# Nanobody interface review: a DUF3224 domain protein

Target, a DUF3224 domain-containing protein from Nonomuraea: MVTLTKTFSGDLTGTSLVTMLIATTPVTESRSYVALERIEGTLDGRPGSFVVQHDATSDDGEQTLRIRVVADSGTGELRGLRGEMDIVIGPDGGHSYTFDYTL

Starting nanobody: QVQLVESGGGLVQAGGSLRLSCAASGSISNFLEPGWYRQAPGKQREVVATSLFGILTYYADSVKGRFTISRDNDKNTVDLQMNNLKPEDTADYYCRALEYREDGNGYDYWGQGTQVTVSS

Co-folded model of the target and the binder:
């Protein structure tokens, strides 16, 4: 089990706590992780919190990643939030997110 | 503590190839985001390639299609295959790894670097 903290800036501002489980195999490029990420902050000016679920797999190098809002995890002004995220890695090696959501 | 030692740098003609290796004193299976970075004189360090959990592999636009990051479990190395090298690839190349342990903390390690010079 691995725990990470993240700080967000931009349209989503705030912090998150990521808790993940990782599975590795004897085949180097066959591995998986799952995670729950609790985000607290402000999305497009709306304060609240929500949870996203990560589901990630590499099958001998064929990679998939899916990050979805846990339905009804939104609080405050984020009640009813639904959506999906993607991770984007920038030139400095930093992580950013795209977030396609409805409220 | 994990120690990272880079090797494989040197002088190469444009269009040539090099393979960099990053040897680790700990198991590379514990690395969450092994990666290669570079720093040219007078520039900031930039990412060349990273592999987040082996699940999200990133390459800088300037190296896409030419460079390949990989793991070699038998040698316990994280390798960077660099093909069709260009003079603008001239830089110090650094191995970086983010290791997570059972205490729940991430530990960030950097190697000392290996110089790559690409002549025209």
């Amino acid at each position: 089990m691995v725990t990470l903290t993240k700080t967000f800036s931009g349209d989503l501002t705030g912090t998150s706590l990521v808790t993940m489980l990782i599975a590795t195999t004897p085949v180097t490029e066959s591995r998986s992780y799952v995670a729950l990420e609790r985000i607290e902050g402000t999305l497009d000016g709306r304060p609240g919190s929500f949870v996203v679920q990560h589901d990630a797999t590499s099958d001998d190098g064929e990679q998939t990643l899916r990050i979805r809002v846990v339905a009804d995890s939104g609080t405050g002004e984020l009640r009813g939030l639904r959506g999906e995220m993607d991770i984007v890695i920038g030139p400095d090696g930093g992580h950013s997110y795209t977030f396609d959501y409805t409220l | 503590q994990v120690q990272l030692v880079e090797s494989g740098g040197g002088l190469v003609q444009a269009g040539g190839s090099l393979r960099l290796s990053c040897a680790a004193s700990g198991s590379i299976s514990n690395f969450l985001e092994p990666g290669w970075y570079r720093q040219a004189p007078g520039k900031q360090r930039e990412v060349v390639a990273t592999s987040l959990f082996g699940i999200l592999t990133y390459y800088a636009d300037s190296v896409k299609g030419r460079f390949t990051i990989s793991r070699d479990n038998d040698k316990n190395t994280v390798d960077l295959q660099m093909n069709n090298l260009k003079p603008e690839d001239t830089a110090d190349y650094y191995c970086r790894a983010l290791e997570y342990r059972e205490d729940g903390n991430g530990y960030d390690y950097w190697g000392q670097g290996t110089q790559v010079t690409v002549s025209s």

The site lies mostly on the target's strands, with hydrophobic side chains (V2, L4, M20, I22, Y33, L65, I87, I89) alongside polar R31, Q63 and H95. Nanobody CDR2 supplies much of the starting contact, while framework Y37 and V47 meet the target's P91–G93 stretch.

Numbering is sequential along each chain and follows no antibody scheme. All structures and effects here come from computation, not experiment. Each design edits the parent, the best nanobody up to that point.

## CDR2 against the strands

The first design is I55V/Y58F/G106E. Binder I55 rests on target S32, Y33, A56 and T57, binder Y58 lies on target I89, and G106 has no stable partner. What these edits do to predicted binding is strengthen it, and all are carried forward. V55 keeps the isoleucine's contacts and adds target R31, F58 stays on I89, and E106 remains unengaged. The smaller valine may seat better, though its share cannot be separated.

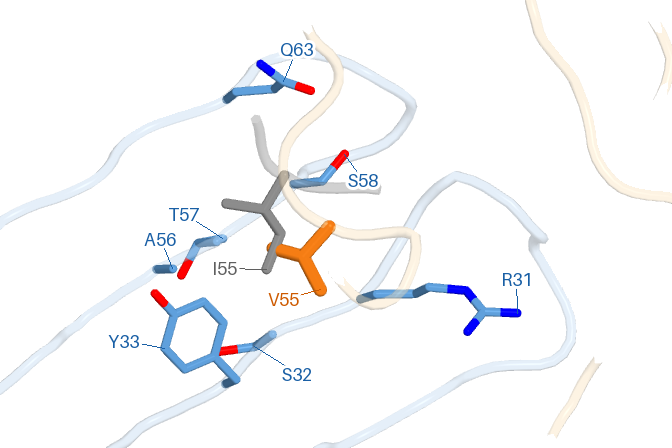
I55V near target R31, S32, Y33, A56 and T57, with the old side chain gray, the new one orange and target residues blue. Throughout, dashed lines are the polar contacts of just the one model drawn; some don't hold up in repeat predictions, and the text doesn't count them.

S29D/L52F changes S29, which makes no lasting contact, and L52, now resting on target I87. This variant is expected to bind more strongly and becomes the parent. D29 forms a salt bridge with target R31, and F52 spreads across target M20, Y33 and H95. Binder L32 and T50 also pick up target L4 and I89, while F53 trades Y33 for V2. Charge pairing and broader aromatic packing could both contribute.

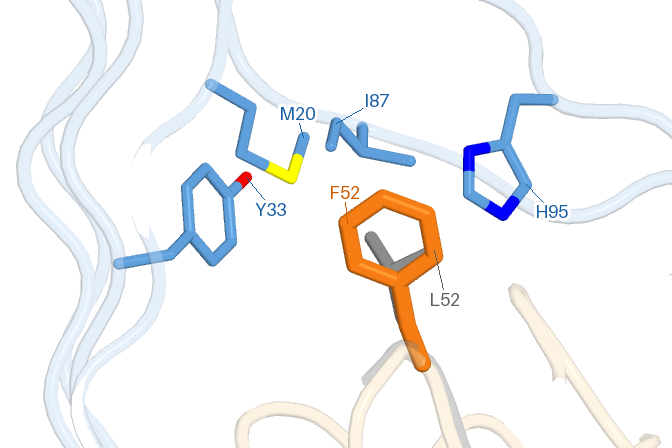
L52F with target M20, Y33, I87 and H95.

In V55I/F58I/Y59W, the original V55 fits against target R31–Y33, A56 and T57, F58 covers target I87, I89 and H95, and Y59 grazes I89. Predicted binding deteriorates sharply. No reliable pose emerges, so crowding at 55 or loss of the ring at 58 can only be conjectured.

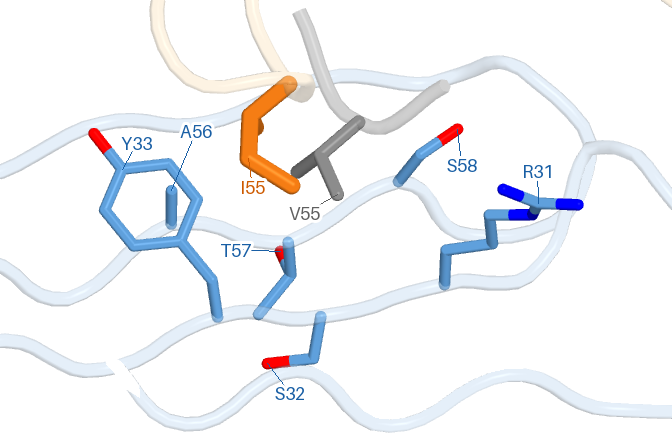
V55I laid onto the earlier design's pose, near target R31, S32, Y33, A56 and T57.

F52D/L56W replaces the ring over target M20, Y33 and H95 and the leucine against target Y33, A56 and L65. When it is introduced into the parent, modelled binding declines steeply. The complex cannot be placed with confidence. A carboxylate would be costly to bury in this largely nonpolar patch, and tryptophan may not fit the leucine's space.

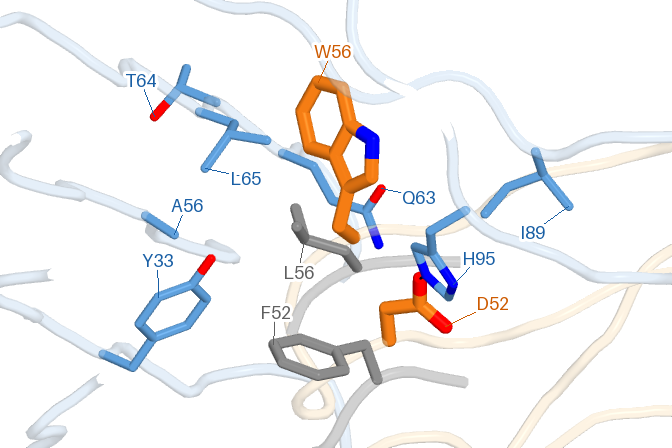
L56W and F52D with target Y33, A56, L65 and H95.

D29G/L56Y alters the partner of target R31 and that same leucine. In summary, it is a major predicted setback. G29 has no side chain for the salt bridge. Y56 keeps target L65 but leaves Y33 and A56 for I87 and I89, hydrogen-bonding to the I87 backbone. The new bond apparently does not repay these losses.

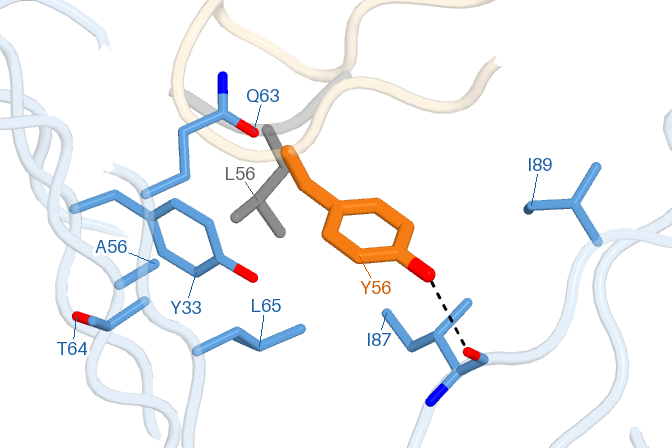
L56Y among target Y33, A56, L65, I87 and I89.

## CDR1 and CDR2 around target H95 and R31

Next is E33L/F53L/F58Y. Binder E33 hydrogen-bonds to target H95, F53 covers target V2, M20 and I22, and F58 spans I87, I89 and H95. Computationally, this binder compares very unfavorably with the parent. L33 touches H95 but cannot hydrogen-bond through its side chain. L53 packs only on I22, Y58 only on I89, and the D29 salt bridge disappears. The cost seems spread across the interface.

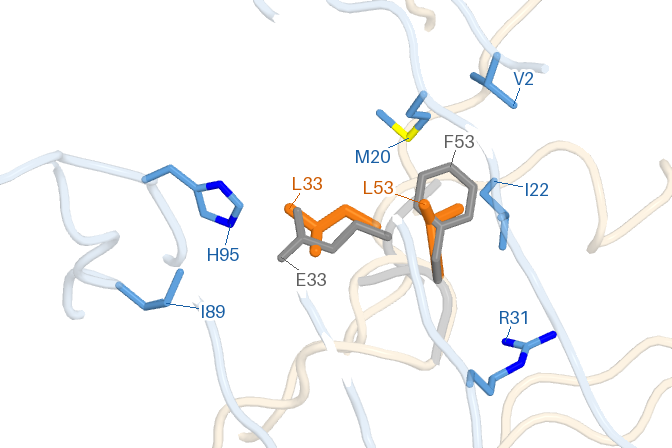
F53L and E33L with target V2, M20, I22 and H95.

L32F/E33L/F52P changes binder L32, which sits on target L4, along with E33 and F52, both against target H95. The predicted effect is to weaken binding greatly. The pose shifts: F32 moves to H95, L33 lies on H95 and I89, and P52 holds nothing steadily. Binder Y37 gains a hydrogen bond to the target G93 backbone, but the salt bridge goes. Proline cannot supply the ring's surface and may distort CDR2.

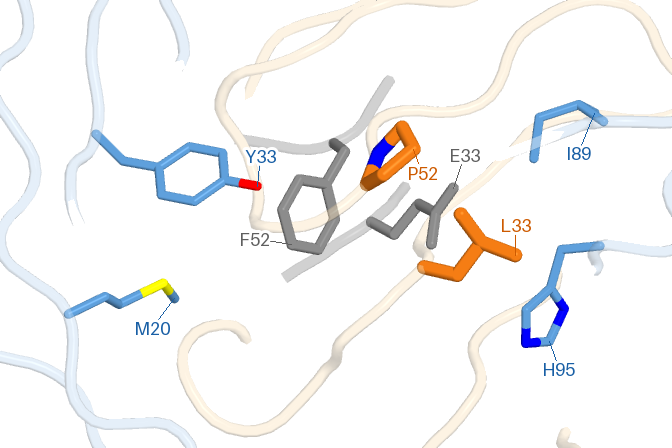
E33L and F52P with target M20, Y33, I89 and H95.

D29Q/L56N/Y100L involves the salt bridge, the leucine on target Y33, A56 and L65, and binder Y100, which lies on target V2 and L4. The variant is expected to bind far less strongly. L100 preserves the tyrosine's contacts, whereas neutral Q29 disengages and polar N56 only brushes target Q63, L65 and I87. Positions 29 and 56 are therefore the likelier causes.

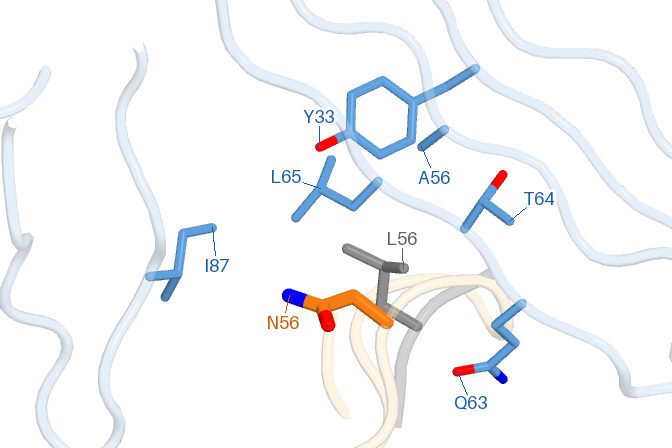
N56 from the L56N edit near target Y33, A56, Q63, L65 and I87.

L32F/F52P/F53L replaces the binder residues on target L4, on M20, Y33 and H95, and on V2, M20 and I22, respectively. For this variant, modelled binding deteriorates badly. F32 reaches target V2, L53 settles on M20 and Y33, and P52 again finds no partner. With E33 retained this time, the shared L32F and F52P edits come under suspicion.

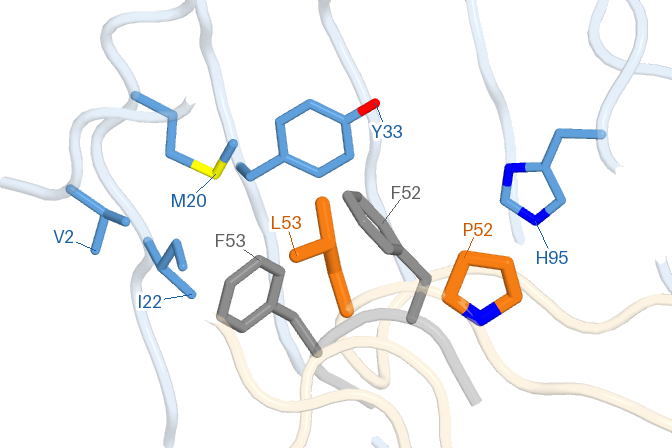
F53L and F52P with target V2, M20, I22, Y33 and H95.

D29S/L32V/V55T changes the partners of target R31 and L4, plus the valine against the target's R31–Y33 strand. On its introduction, predicted binding falls heavily. There is no trustworthy pose to inspect. Serine removes the charge, valine shortens the reach at 32, and threonine puts a hydroxyl where a methyl was; any of these could matter.

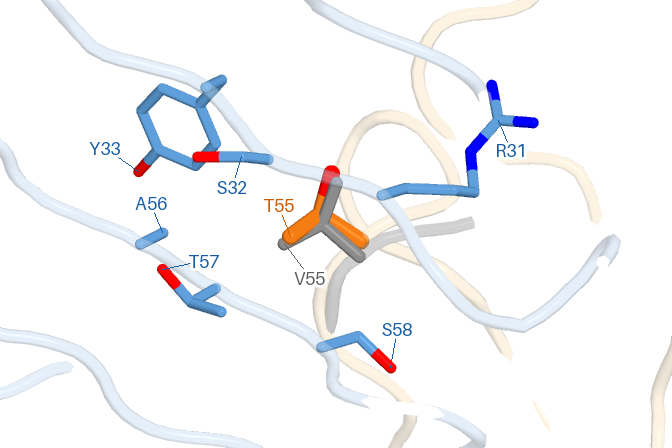
V55T near target R31, S32, Y33, A56 and T57.

In T50P/F53Y/G54I, the original T50 touches target I89, F53 covers target V2, M20 and I22, and G54 skims target R31 and S58. The computed result is a large setback. P50 keeps I89, Y53 lies on L4, M20 and Y33, and I54 takes I22. CDR1 meanwhile loses its salt bridge, its L4 contact and its hydrogen bond to H95. Restricting the CDR2 backbone may displace the neighboring loop.

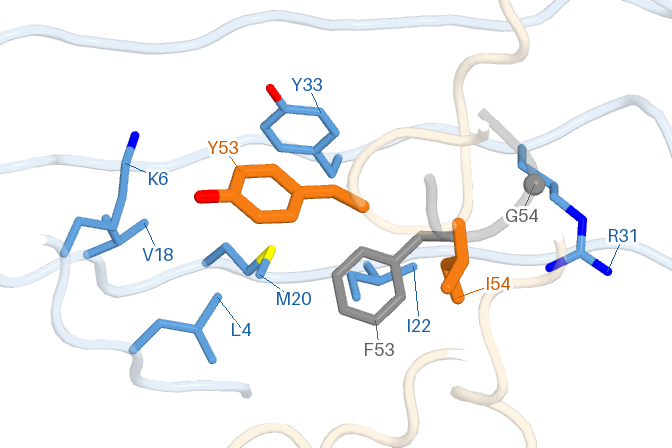
F53Y and G54I with target L4, M20, I22, R31 and Y33.

## The target's V2–L4 and M20–I22 strands, and back to CDR2

L32I/F53L/Y100V edits adjoining contacts: binder L32 on target L4, F53 on V2, M20 and I22, and Y100 on V2 and L4. Computationally, it compares favorably with the parent and replaces it. I32 covers both V2 and L4, while V100 keeps L4. L53 packs on M20, I22 and Y33 and retains the backbone hydrogen bond to target R31. The aliphatic side chains seem to share this surface well. F53L also appears in two much weaker designs, so its value may depend on its neighbors.

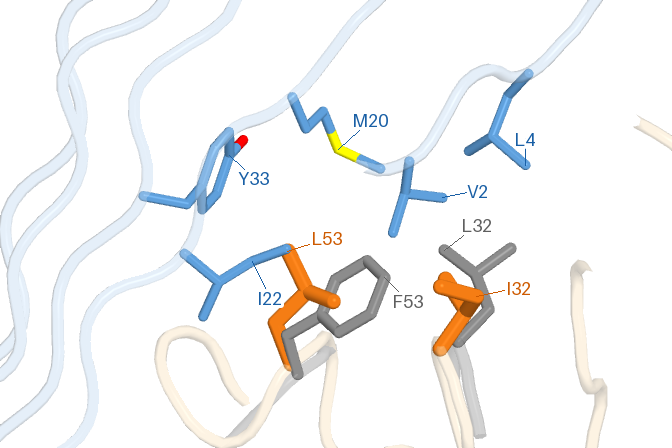
F53L and L32I with target V2, L4, M20, I22 and Y33.

G54F/D103G changes the glycine skimming target R31 and S58 and an aspartate with no lasting contact. What it does to predicted binding is weaken it. F54 gains target V2 and I22 and a backbone hydrogen bond to R31, and G103 stays unengaged. However, binder T50, F52 and F58 lose target I89, H95 and I87, respectively. As with G54I, added bulk seems to gain local contact at the expense of packing elsewhere.

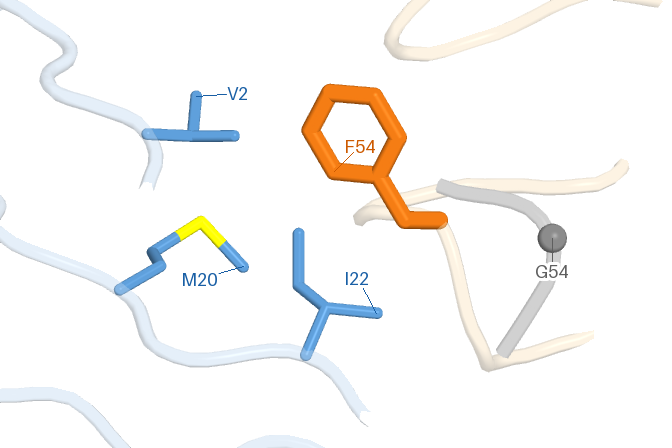
G54F near target V2, M20 and I22, with the old binder laid onto the new pose.

D29L/L53Q/V55I alters the salt bridge, the leucine on target M20, I22 and Y33, and the valine beside target A56 and T57. The variant is expected to bind much less strongly. L29 disengages and Q53 gives up M20 and Y33, while I55 reproduces the valine's contacts. Lost charge and lost hydrophobic cover are the more visible explanations.

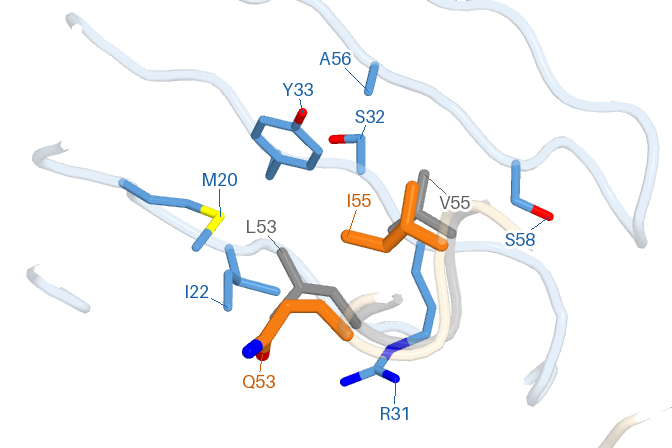
V55I and L53Q with target M20, I22, R31, S32, Y33 and A56.

N30D/E33L/V100Y changes unengaged N30, the glutamate bonded to target H95, and the valine on target L4. Modelled binding deteriorates severely. D30 finds no partner, Y100 touches target V2 instead of L4, and L33 merely rests on H95. Every design with E33L fares poorly, which suggests the hydrogen bond matters, though that edit never appears alone.

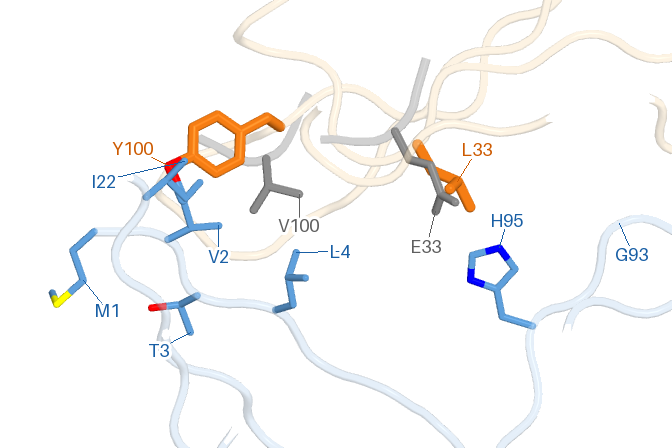
V100Y and E33L with target V2, L4 and H95.

L56F/Y59V replaces the leucine on target Y33, A56 and L65 and the tyrosine grazing target I89. When it enters the parent, predicted binding declines drastically, and no dependable pose is found. Together with the tryptophan and tyrosine results, this hints that position 56 accommodates rings poorly, although Y59V may contribute.

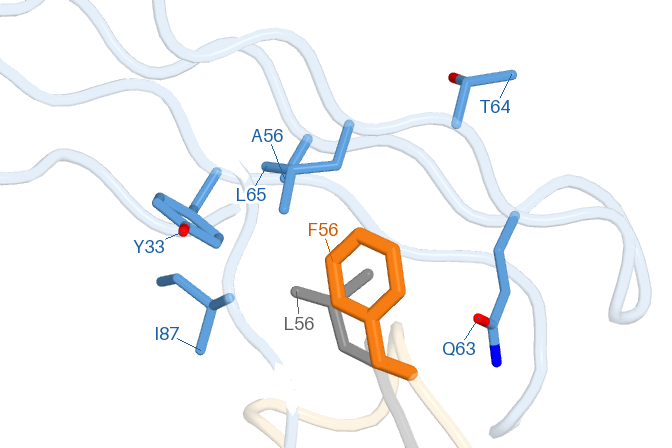
L56F with target Y33, A56, Q63, L65 and I87.

## The whole interface

The best design carries S29D/L32I/L52F/F53L/I55V/Y58F/Y100V/G106E. It is predicted to bind far better than the start, with moderate confidence in the modelled interface.

Final nanobody: QVQLVESGGGLVQAGGSLRLSCAASGSIDNFIEPGWYRQAPGKQREVVATSFLGVLTFYADSVKGRFTISRDNDKNTVDLQMNNLKPEDTADYYCRALEVREDGNEYDYWGQGTQVTVSS

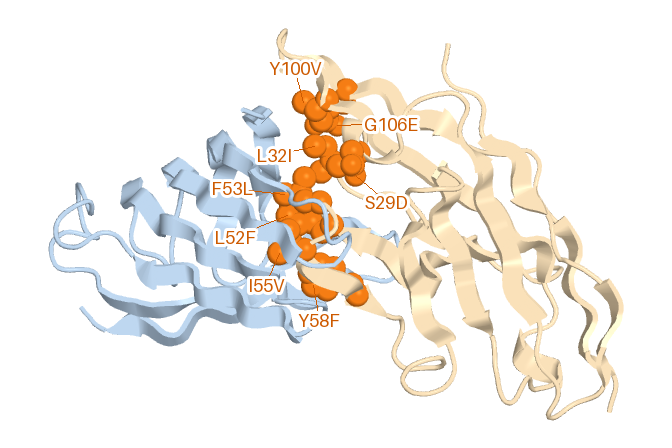
The final complex, with the target pale blue, the binder pale orange and side chains that differ from the start as orange spheres.

Because edits always come in groups, preferences at single positions are inferences. The predictions favor a hydrophobic CDR2: phenylalanine at 52 over target M20, Y33 and H95, leucine at 53 on M20, I22 and Y33, compact valine at 55, leucine at 56 against Y33, A56 and L65, and phenylalanine at 58 over I87, I89 and H95. Target V2 and L4 suit branched aliphatic partners, here binder I32 and V100.

Around this packing, the predictions favor aspartate at 29 for target R31 and glutamate at 33 for target H95. Binder T57 and V47, never varied, supply hydrogen bonds to target Q63 and the P91 backbone. The models argue against removing either acid, putting proline or aspartate at 52, adding bulk at 54, using glutamine at 53 or threonine at 55, and placing an aromatic or asparagine at 56.